Mutations in a nanobody directed at a Streptomyces acyl carrier protein

The target was an acyl carrier protein from Streptomyces: MTTVLDRVTQILVSHLGVDEGQVTPDTGFKELGMDSLDLVEIIIRFEEEFASEADSGDEFEITDDQARKITTVDDAVTYLKSRGIQDR

The starting nanobody, numbered sequentially along its chain, was: QVQLQESGGGLVQTGGSLRLSCKASGRLFVFYDMAWSRQAPGKQREFVASINWLDDSTYYSGSVKGRFTVSRDNAKETVYLQMNDLKPEDSAVYYCAAALSDDLVYSNDQLAYWGRGTQVTVSS

Computed backbone of the complex, before any changes:
Amino acid sequence: MTTVLDRVTQILVSHLGVDEGQVTPDTGFKELGMDSLDLVEIIIRFEEEFASEADSGDEFEITDDQARKITTVDDAVTYLKSRGIQDR
Amino acid sequence: QVQLQESGGGLVQTGGSLRLSCKASGRLFVFYDMAWSRQAPGKQREFVASINWLDDSTYYSGSVKGRFTVSRDNAKETVYLQMNDLKPEDSAVYYCAAALSDDLVYSNDQLAYWGRGTQVTVSS
Repeated sequence: MTTVLDRVTQILVSHLGVDEGQVTPDTGFKELGMDSLDLVEIIIRFEEEFASEADSGDEFEITDDQARKITTVDDAVTYLKSRGIQDR
Repeated sequence: QVQLQESGGGLVQTGGSLRLSCKASGRLFVFYDMAWSRQAPGKQREFVASINWLDDSTYYSGSVKGRFTVSRDNAKETVYLQMNDLKPEDSAVYYCAAALSDDLVYSNDQLAYWGRGTQVTVSS
């Protein structure tokens, strides 16, 4: 079973080069040292990773308002699940 | 990434006011620091003002501080420069610019994306 949390975690690990143990649901993106470029790239990576599973189909986009609310790992997981994305 | 288009330039008398707009197109405008710079004929491009993406904090060059105000409207994907008490030395092409960085933006070297510019002419 691969959870949405696991997939979000791997995206962050791959992008930032951090240890998997540094990434918990409560971990803030700023606490991981992400700047605004990192945030933009991570949002795009979430769209790419989850597009085929989202309730909007091929037009899965995270809006500016939604992106500003995603500040922790758990925020990302909760938002993705709210769009119909499920644990595998 | 982001493309920028300025508007609102024109001819104005000394002491007058003008508001410039810069419309951004692209994704995730809310994460960009935005700035204004200007270039008068025969001079180097001069940094004017910036506004931070996270908290809307602002920075102004000494030549415009107290007269110019930068602001942004994320819903309209637009940044503004309100210019009051205009002087002939404010005449220039004004450029909108943007960066993806958490650093304080105070210099043209920090800016990655540029508009085509809009002319402001302040007559005596």

All structures and changes in binding were computed predictions, and none was measured in the laboratory.

The first mutant carried p.Leu54Asp in the nanobody's CDR2 loop, and the verdict was a predicted gain in binding. Leu54 had only grazed the target's Arg68. Asp54 formed a salt bridge with the target's Lys30, and its backbone hydrogen-bonded to Arg68. The benefit probably came from replacing an underused hydrophobic side chain with a carboxylate near a positive charge. This mutant became the baseline.

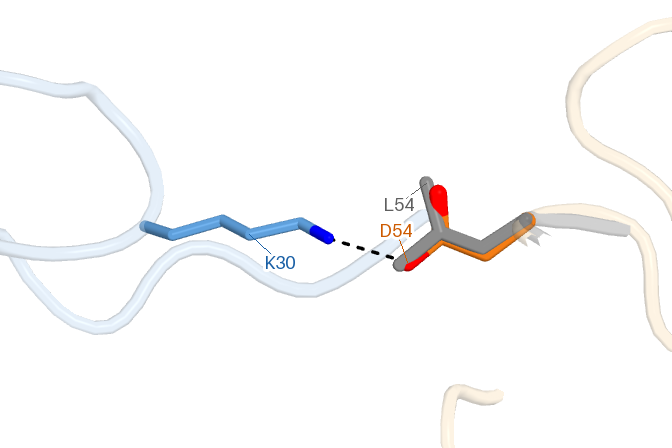
The site of p.Leu54Asp, with the old side chain in gray, the new one in orange and the target's Lys30 in blue. Only one of the repeated predictions is pictured each time, with dashes for its possible hydrogen bonds; the text counts only contacts that most of the models share.

Per the model, p.Arg27His in CDR1 together with p.Leu100Asn in CDR3 probably lowered affinity sharply. Arg27 had formed salt bridges with the target's Glu47 and Glu61, while Leu100 had rested against its Ser36, Leu37 and Val40. The mutant could not be placed reliably on the target, so its contacts were unknown. Lost charge, lost hydrophobic packing or both could have been responsible, and neither mutation was kept.

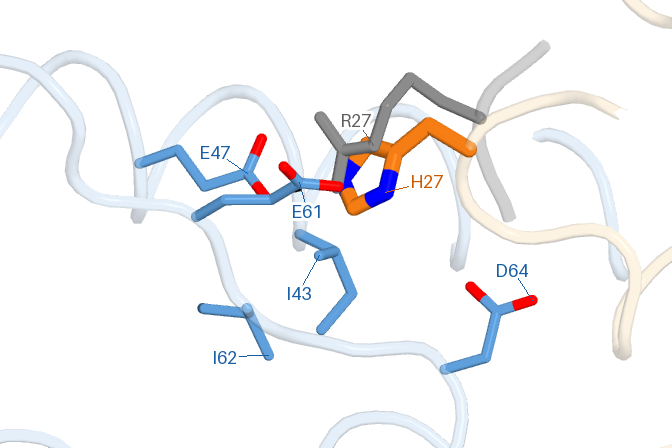
The site of p.Arg27His, with target residues Ile43, Glu47, Glu61, Ile62 and Asp64.

For p.Phe31Leu in CDR1, the call was that predicted binding fell far below the baseline. Phe31 had lain against a hydrophobic patch formed by the target's helical residues Leu39, Val40 and Ala67. With leucine, no dependable binding arrangement emerged. Hydrophobicity alone appeared insufficient, perhaps because a smaller, branched side chain could not cover the patch as the flat ring had. Phe31 was retained.

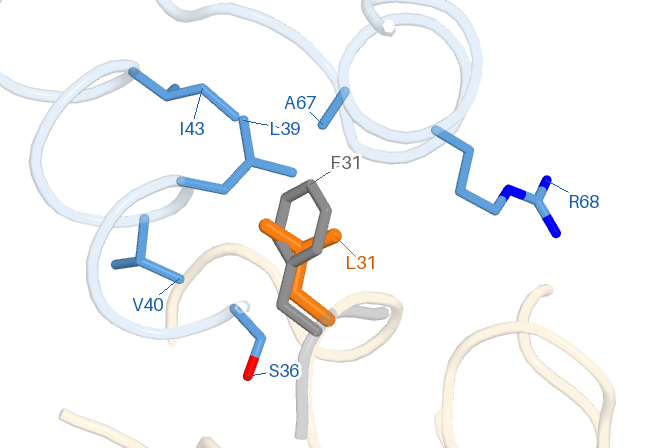
The site of p.Phe31Leu, with target residues Ser36, Leu39, Val40, Ile43, Ala67 and Arg68.

The next mutant combined p.Arg27Asn with p.Asp54Glu, and the verdict was a large predicted loss. The complex was too uncertain to yield contacts. Asparagine, short and neutral, could not have reproduced the salt bridges from Arg27 to the target's glutamates. Glutamate preserved the charge that had paired Asp54 with the target's Lys30, but on a longer side chain. The two effects could not be separated, and the baseline stood.

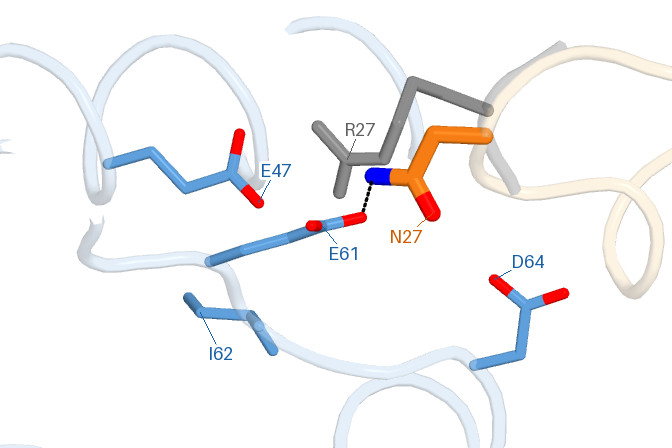
The site of p.Arg27Asn, with target residues Glu47, Glu61, Ile62 and Asp64.

According to the model, p.Phe31Tyr probably reduced affinity. Tyrosine preserved the packing against the target's Leu39, Val40 and Ala67 and the backbone hydrogen bond to Ser36, and it added a hydrogen bond to the backbone of Ala67. These contacts did not explain the loss. One possibility was that stripping water from the hydroxyl cost more than the new bond returned. The mutation was dropped.

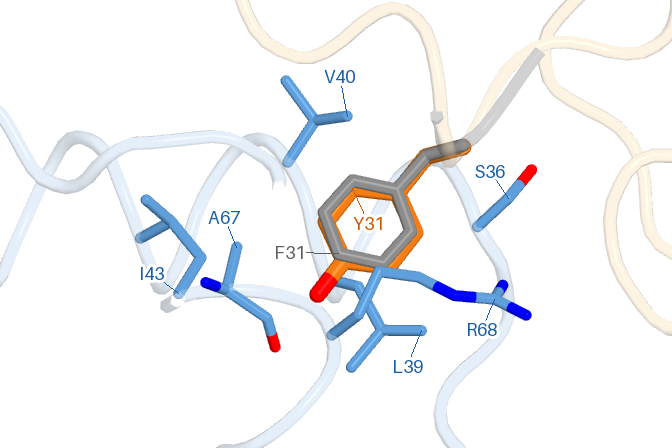
The site of p.Phe31Tyr, with target residues Ser36, Leu39, Val40, Ile43, Ala67 and Arg68.

The call for p.Arg27His alone was that predicted binding went down. Histidine lay against the target's Glu47 and Glu61 and hydrogen-bonded to both, but arginine's salt bridges were gone, as was its hydrogen bond to the backbone of the target's Ile62. A shorter, mostly neutral side chain seemed a poor substitute at this acidic site. The loss was milder than when p.Leu100Asn had accompanied it, suggesting that the latter had done harm of its own. Arg27 stayed.

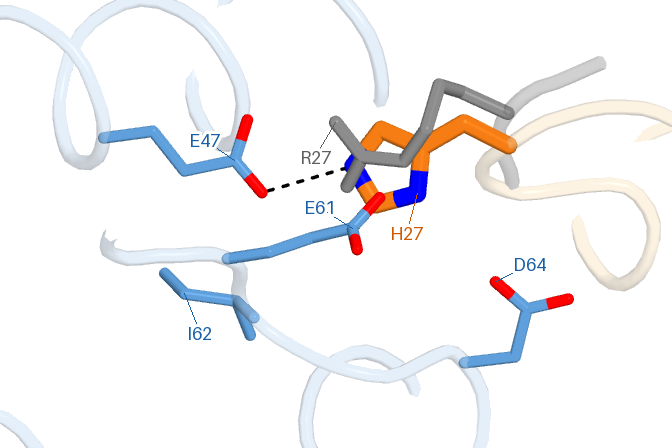
The site of p.Arg27His, with target residues Glu47, Glu61, Ile62 and Asp64.

When p.Arg27Pro was assessed, the verdict was a large predicted loss. The model found no convincing placement for the mutant. Proline offered neither a charge for the target's glutamates nor a donor for the backbone of its Ile62, and the ring may also have distorted CDR1. The baseline was unchanged.

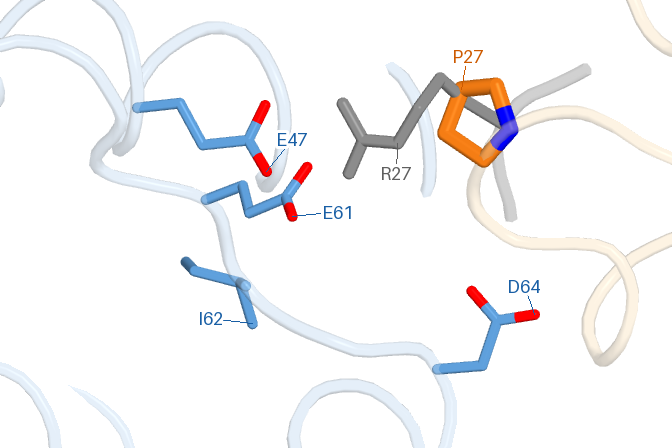
The site of p.Arg27Pro, with target residues Glu47, Glu61, Ile62 and Asp64.

The model indicated that p.Phe31Ser probably weakened binding greatly. No trustworthy complex was obtained, but a small polar side chain would presumably have left the target's Leu39, Val40 and Ala67 without the cover that phenylalanine had given them. Together with the leucine and tyrosine mutants, this pointed to a preference for a nonpolar aromatic ring. Serine was not adopted.

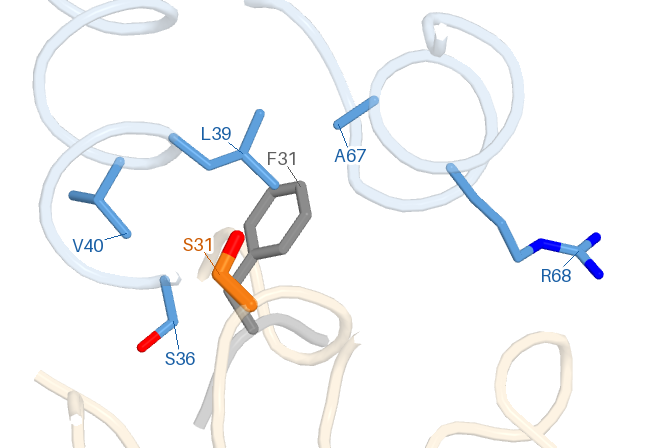
The site of p.Phe31Ser, with target residues Ser36, Leu39, Val40, Ala67 and Arg68.

For p.Asp33Ser in CDR1 combined with p.Asn108Asp in CDR3, the call was that predicted binding went up. Neither position made a persistent contact with the target before or after, so the interface offered no direct explanation. The pair removed a negative charge from one loop and added one to another, which might have altered how the loops were held. Neither mutation could be credited from this comparison alone, and both entered the baseline alongside Asp54.

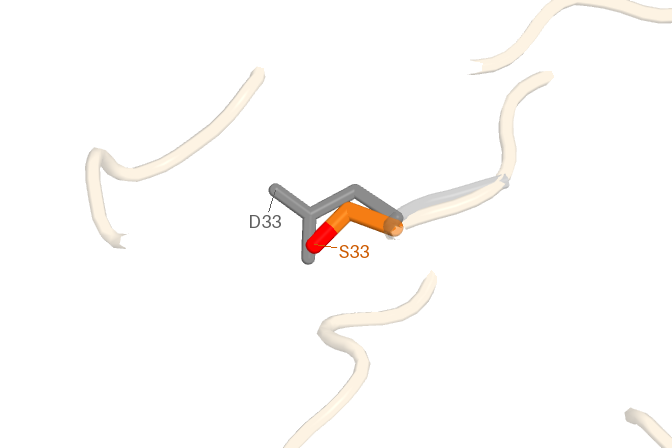
The site of p.Asp33Ser, with no target residue close enough to be drawn.

A mutant bearing p.Arg27Lys and p.Phe31Leu was assessed, with the verdict of a large predicted loss. Its position on the target was unresolved. Lysine retained the positive charge that had served the target's Glu47 and Glu61, while leucine again removed the ring from the hydrophobic patch. Because p.Phe31Leu alone had been very damaging in the earlier baseline, the result said little about lysine. Both mutations were discarded.

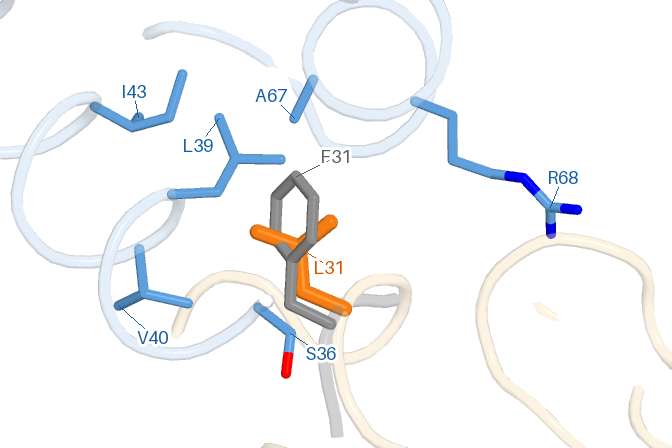
The site of p.Phe31Leu, with target residues Ser36, Leu39, Val40, Ile43, Ala67 and Arg68.

Per the model, p.Phe29Asn in CDR1 probably lowered affinity by a wide margin. The backbone hydrogen bond from position 29 to the target's Asp64 survived. Elsewhere, however, the nanobody's Val30 and Trp53 lost their backbone hydrogen bonds to the target's Arg68, and Trp53 no longer leaned against that residue. The phenyl ring may have supported the binding loops from within the nanobody, and Phe29 was kept.

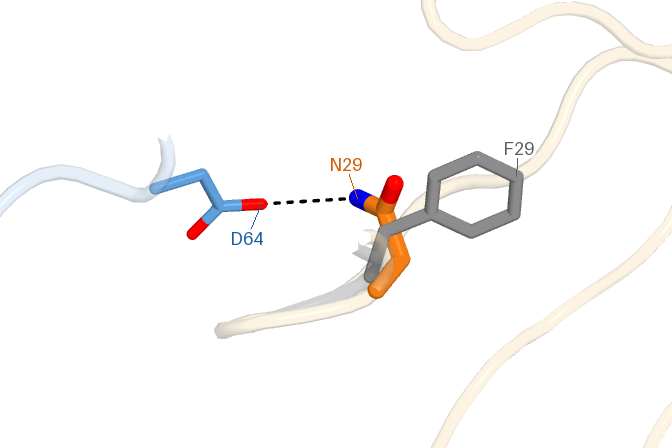
The site of p.Phe29Asn, with target residue Asp64.

The call for p.Leu28Phe in CDR1 was that predicted binding stayed about flat. Like leucine, phenylalanine touched the target's Val40 and Ile43 and made a backbone hydrogen bond to Asp64, and it also reached Ile44. Meanwhile, the nanobody's Val30 and Trp53 lost their backbone bonds to the target's Arg68, and Trp53 lost its packing there. Wider hydrophobic contact may have been offset by these losses. The baseline kept Leu28.

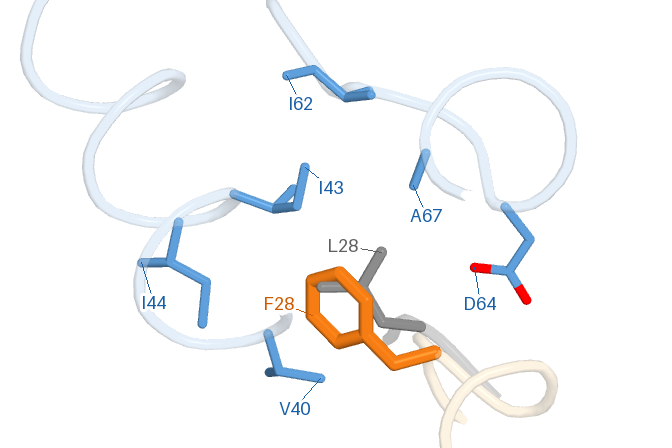
The site of p.Leu28Phe, with target residues Val40, Ile43, Ile44, Ile62, Asp64 and Ala67.

On p.Val30Pro in CDR1, the verdict was a predicted loss. Proline still sat against the target's Asp64 and Arg68 but lacked valine's backbone hydrogen bond to Arg68. The nanobody's Trp53 also gave up its hydrogen bond and packing with that arginine. Proline's constrained backbone, with no amide hydrogen, plausibly disturbed the local geometry. The mutation was set aside.

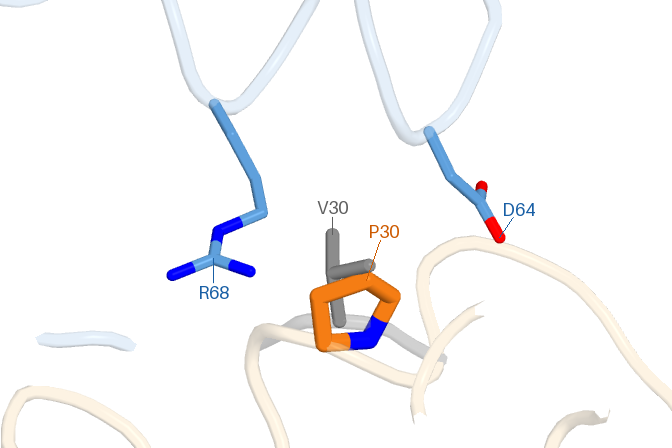
The site of p.Val30Pro, with target residues Asp64 and Arg68.

By the model's estimate, p.Val30Leu probably reduced affinity severely. Leucine preserved both the packing against the target's Asp64 and Arg68 and the backbone bond to Arg68, and the only contact lost was the packing of the nanobody's Trp53 against Arg68. The longer side chain may have nudged that arginine away, although the contacts hardly accounted for so large an effect. Val30 remained.

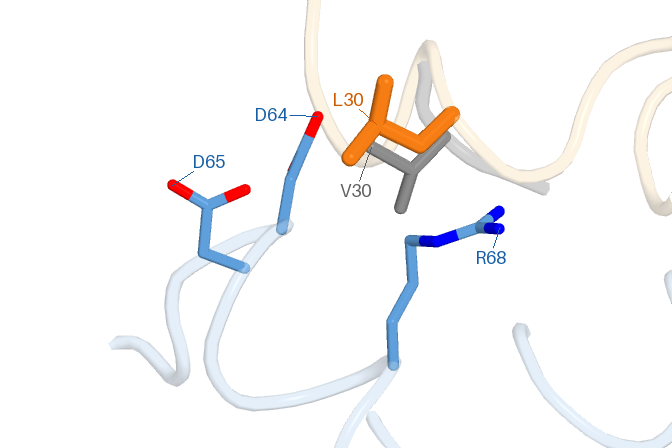
The site of p.Val30Leu, with target residues Asp64, Asp65 and Arg68.

For p.Ala99Val in CDR3, the call was that predicted binding rose. Neither alanine nor valine was in lasting contact with the target, so any explanation was indirect. The bulkier, branched side chain may have steadied the neighbouring Leu100, Ser101 and Asp102, the stretch of the nanobody that met the target around Ser36. Val99 joined the baseline.

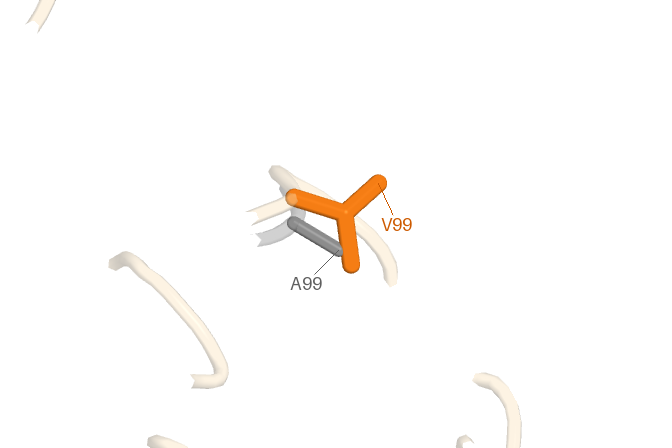
The site of p.Ala99Val, with no target residue close enough to be drawn.

The reversion p.Asp108Asn was assessed, and the predicted verdict was neutral. Neither residue engaged the target consistently. This suggested that the earlier paired gain had owed more to p.Asp33Ser, although that mutation was never tried alone and Val99 was now present. The baseline retained Asp108.

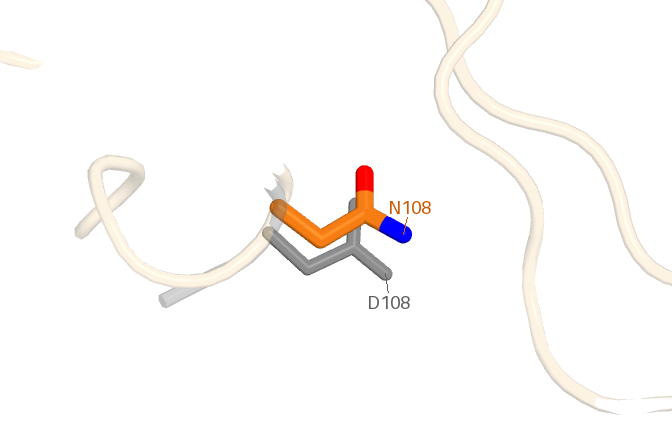
The site of p.Asp108Asn, with no target residue close enough to be drawn.

The best design overall carried p.Asp33Ser, p.Leu54Asp, p.Ala99Val and p.Asn108Asp. It was predicted to bind far better than the starting nanobody, and its interface was modelled with confidence.

Its sequence was: QVQLQESGGGLVQTGGSLRLSCKASGRLFVFYSMAWSRQAPGKQREFVASINWDDDSTYYSGSVKGRFTVSRDNAKETVYLQMNDLKPEDSAVYYCAAVLSDDLVYSDDQLAYWGRGTQVTVSS

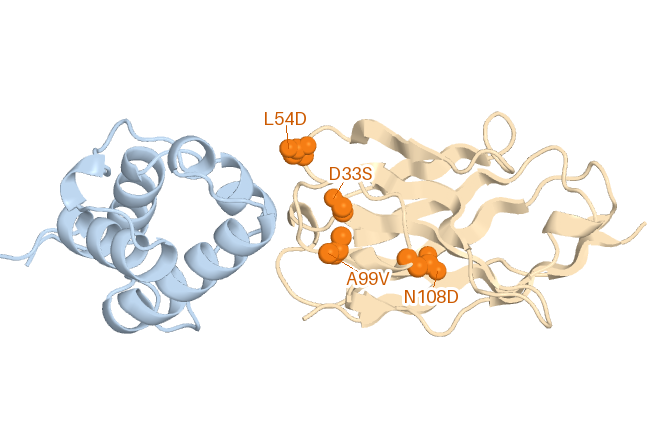
The whole final complex, with the target in pale blue, the nanobody in pale orange and the side chains that differ from the start as orange spheres.

Taken together, the predictions favored a binder that covered the target's hydrophobic helical surface and matched the charges around it. The nanobody's Phe31 supplied a nonpolar ring for the target's Leu39, Val40 and Ala67. Position 28 accepted leucine or phenylalanine against the target's Val40 and Ile43, and the nanobody's Leu100 covered Leu37 and Val40. Arginine was preferred at position 27, opposite the target's Glu47 and Glu61, and aspartate at position 54, opposite Lys30. The nanobody's compact Val30 and its Trp53, which was never varied, held the target's Arg68. Behind these contacts, the predictions favored Phe29, Val99 and probably Ser33, with little preference between aspartate and asparagine at position 108.

The changes to avoid, as predicted, were removing the positive charge at position 27, shrinking or hydroxylating the ring at 31, placing proline at 27 or 30, lengthening Val30 to leucine, and putting asparagine at 29 or, less certainly, at 100. An added contact did not ensure better predicted binding, and mutants that loosened the hold on the target's Arg68 at best broke even.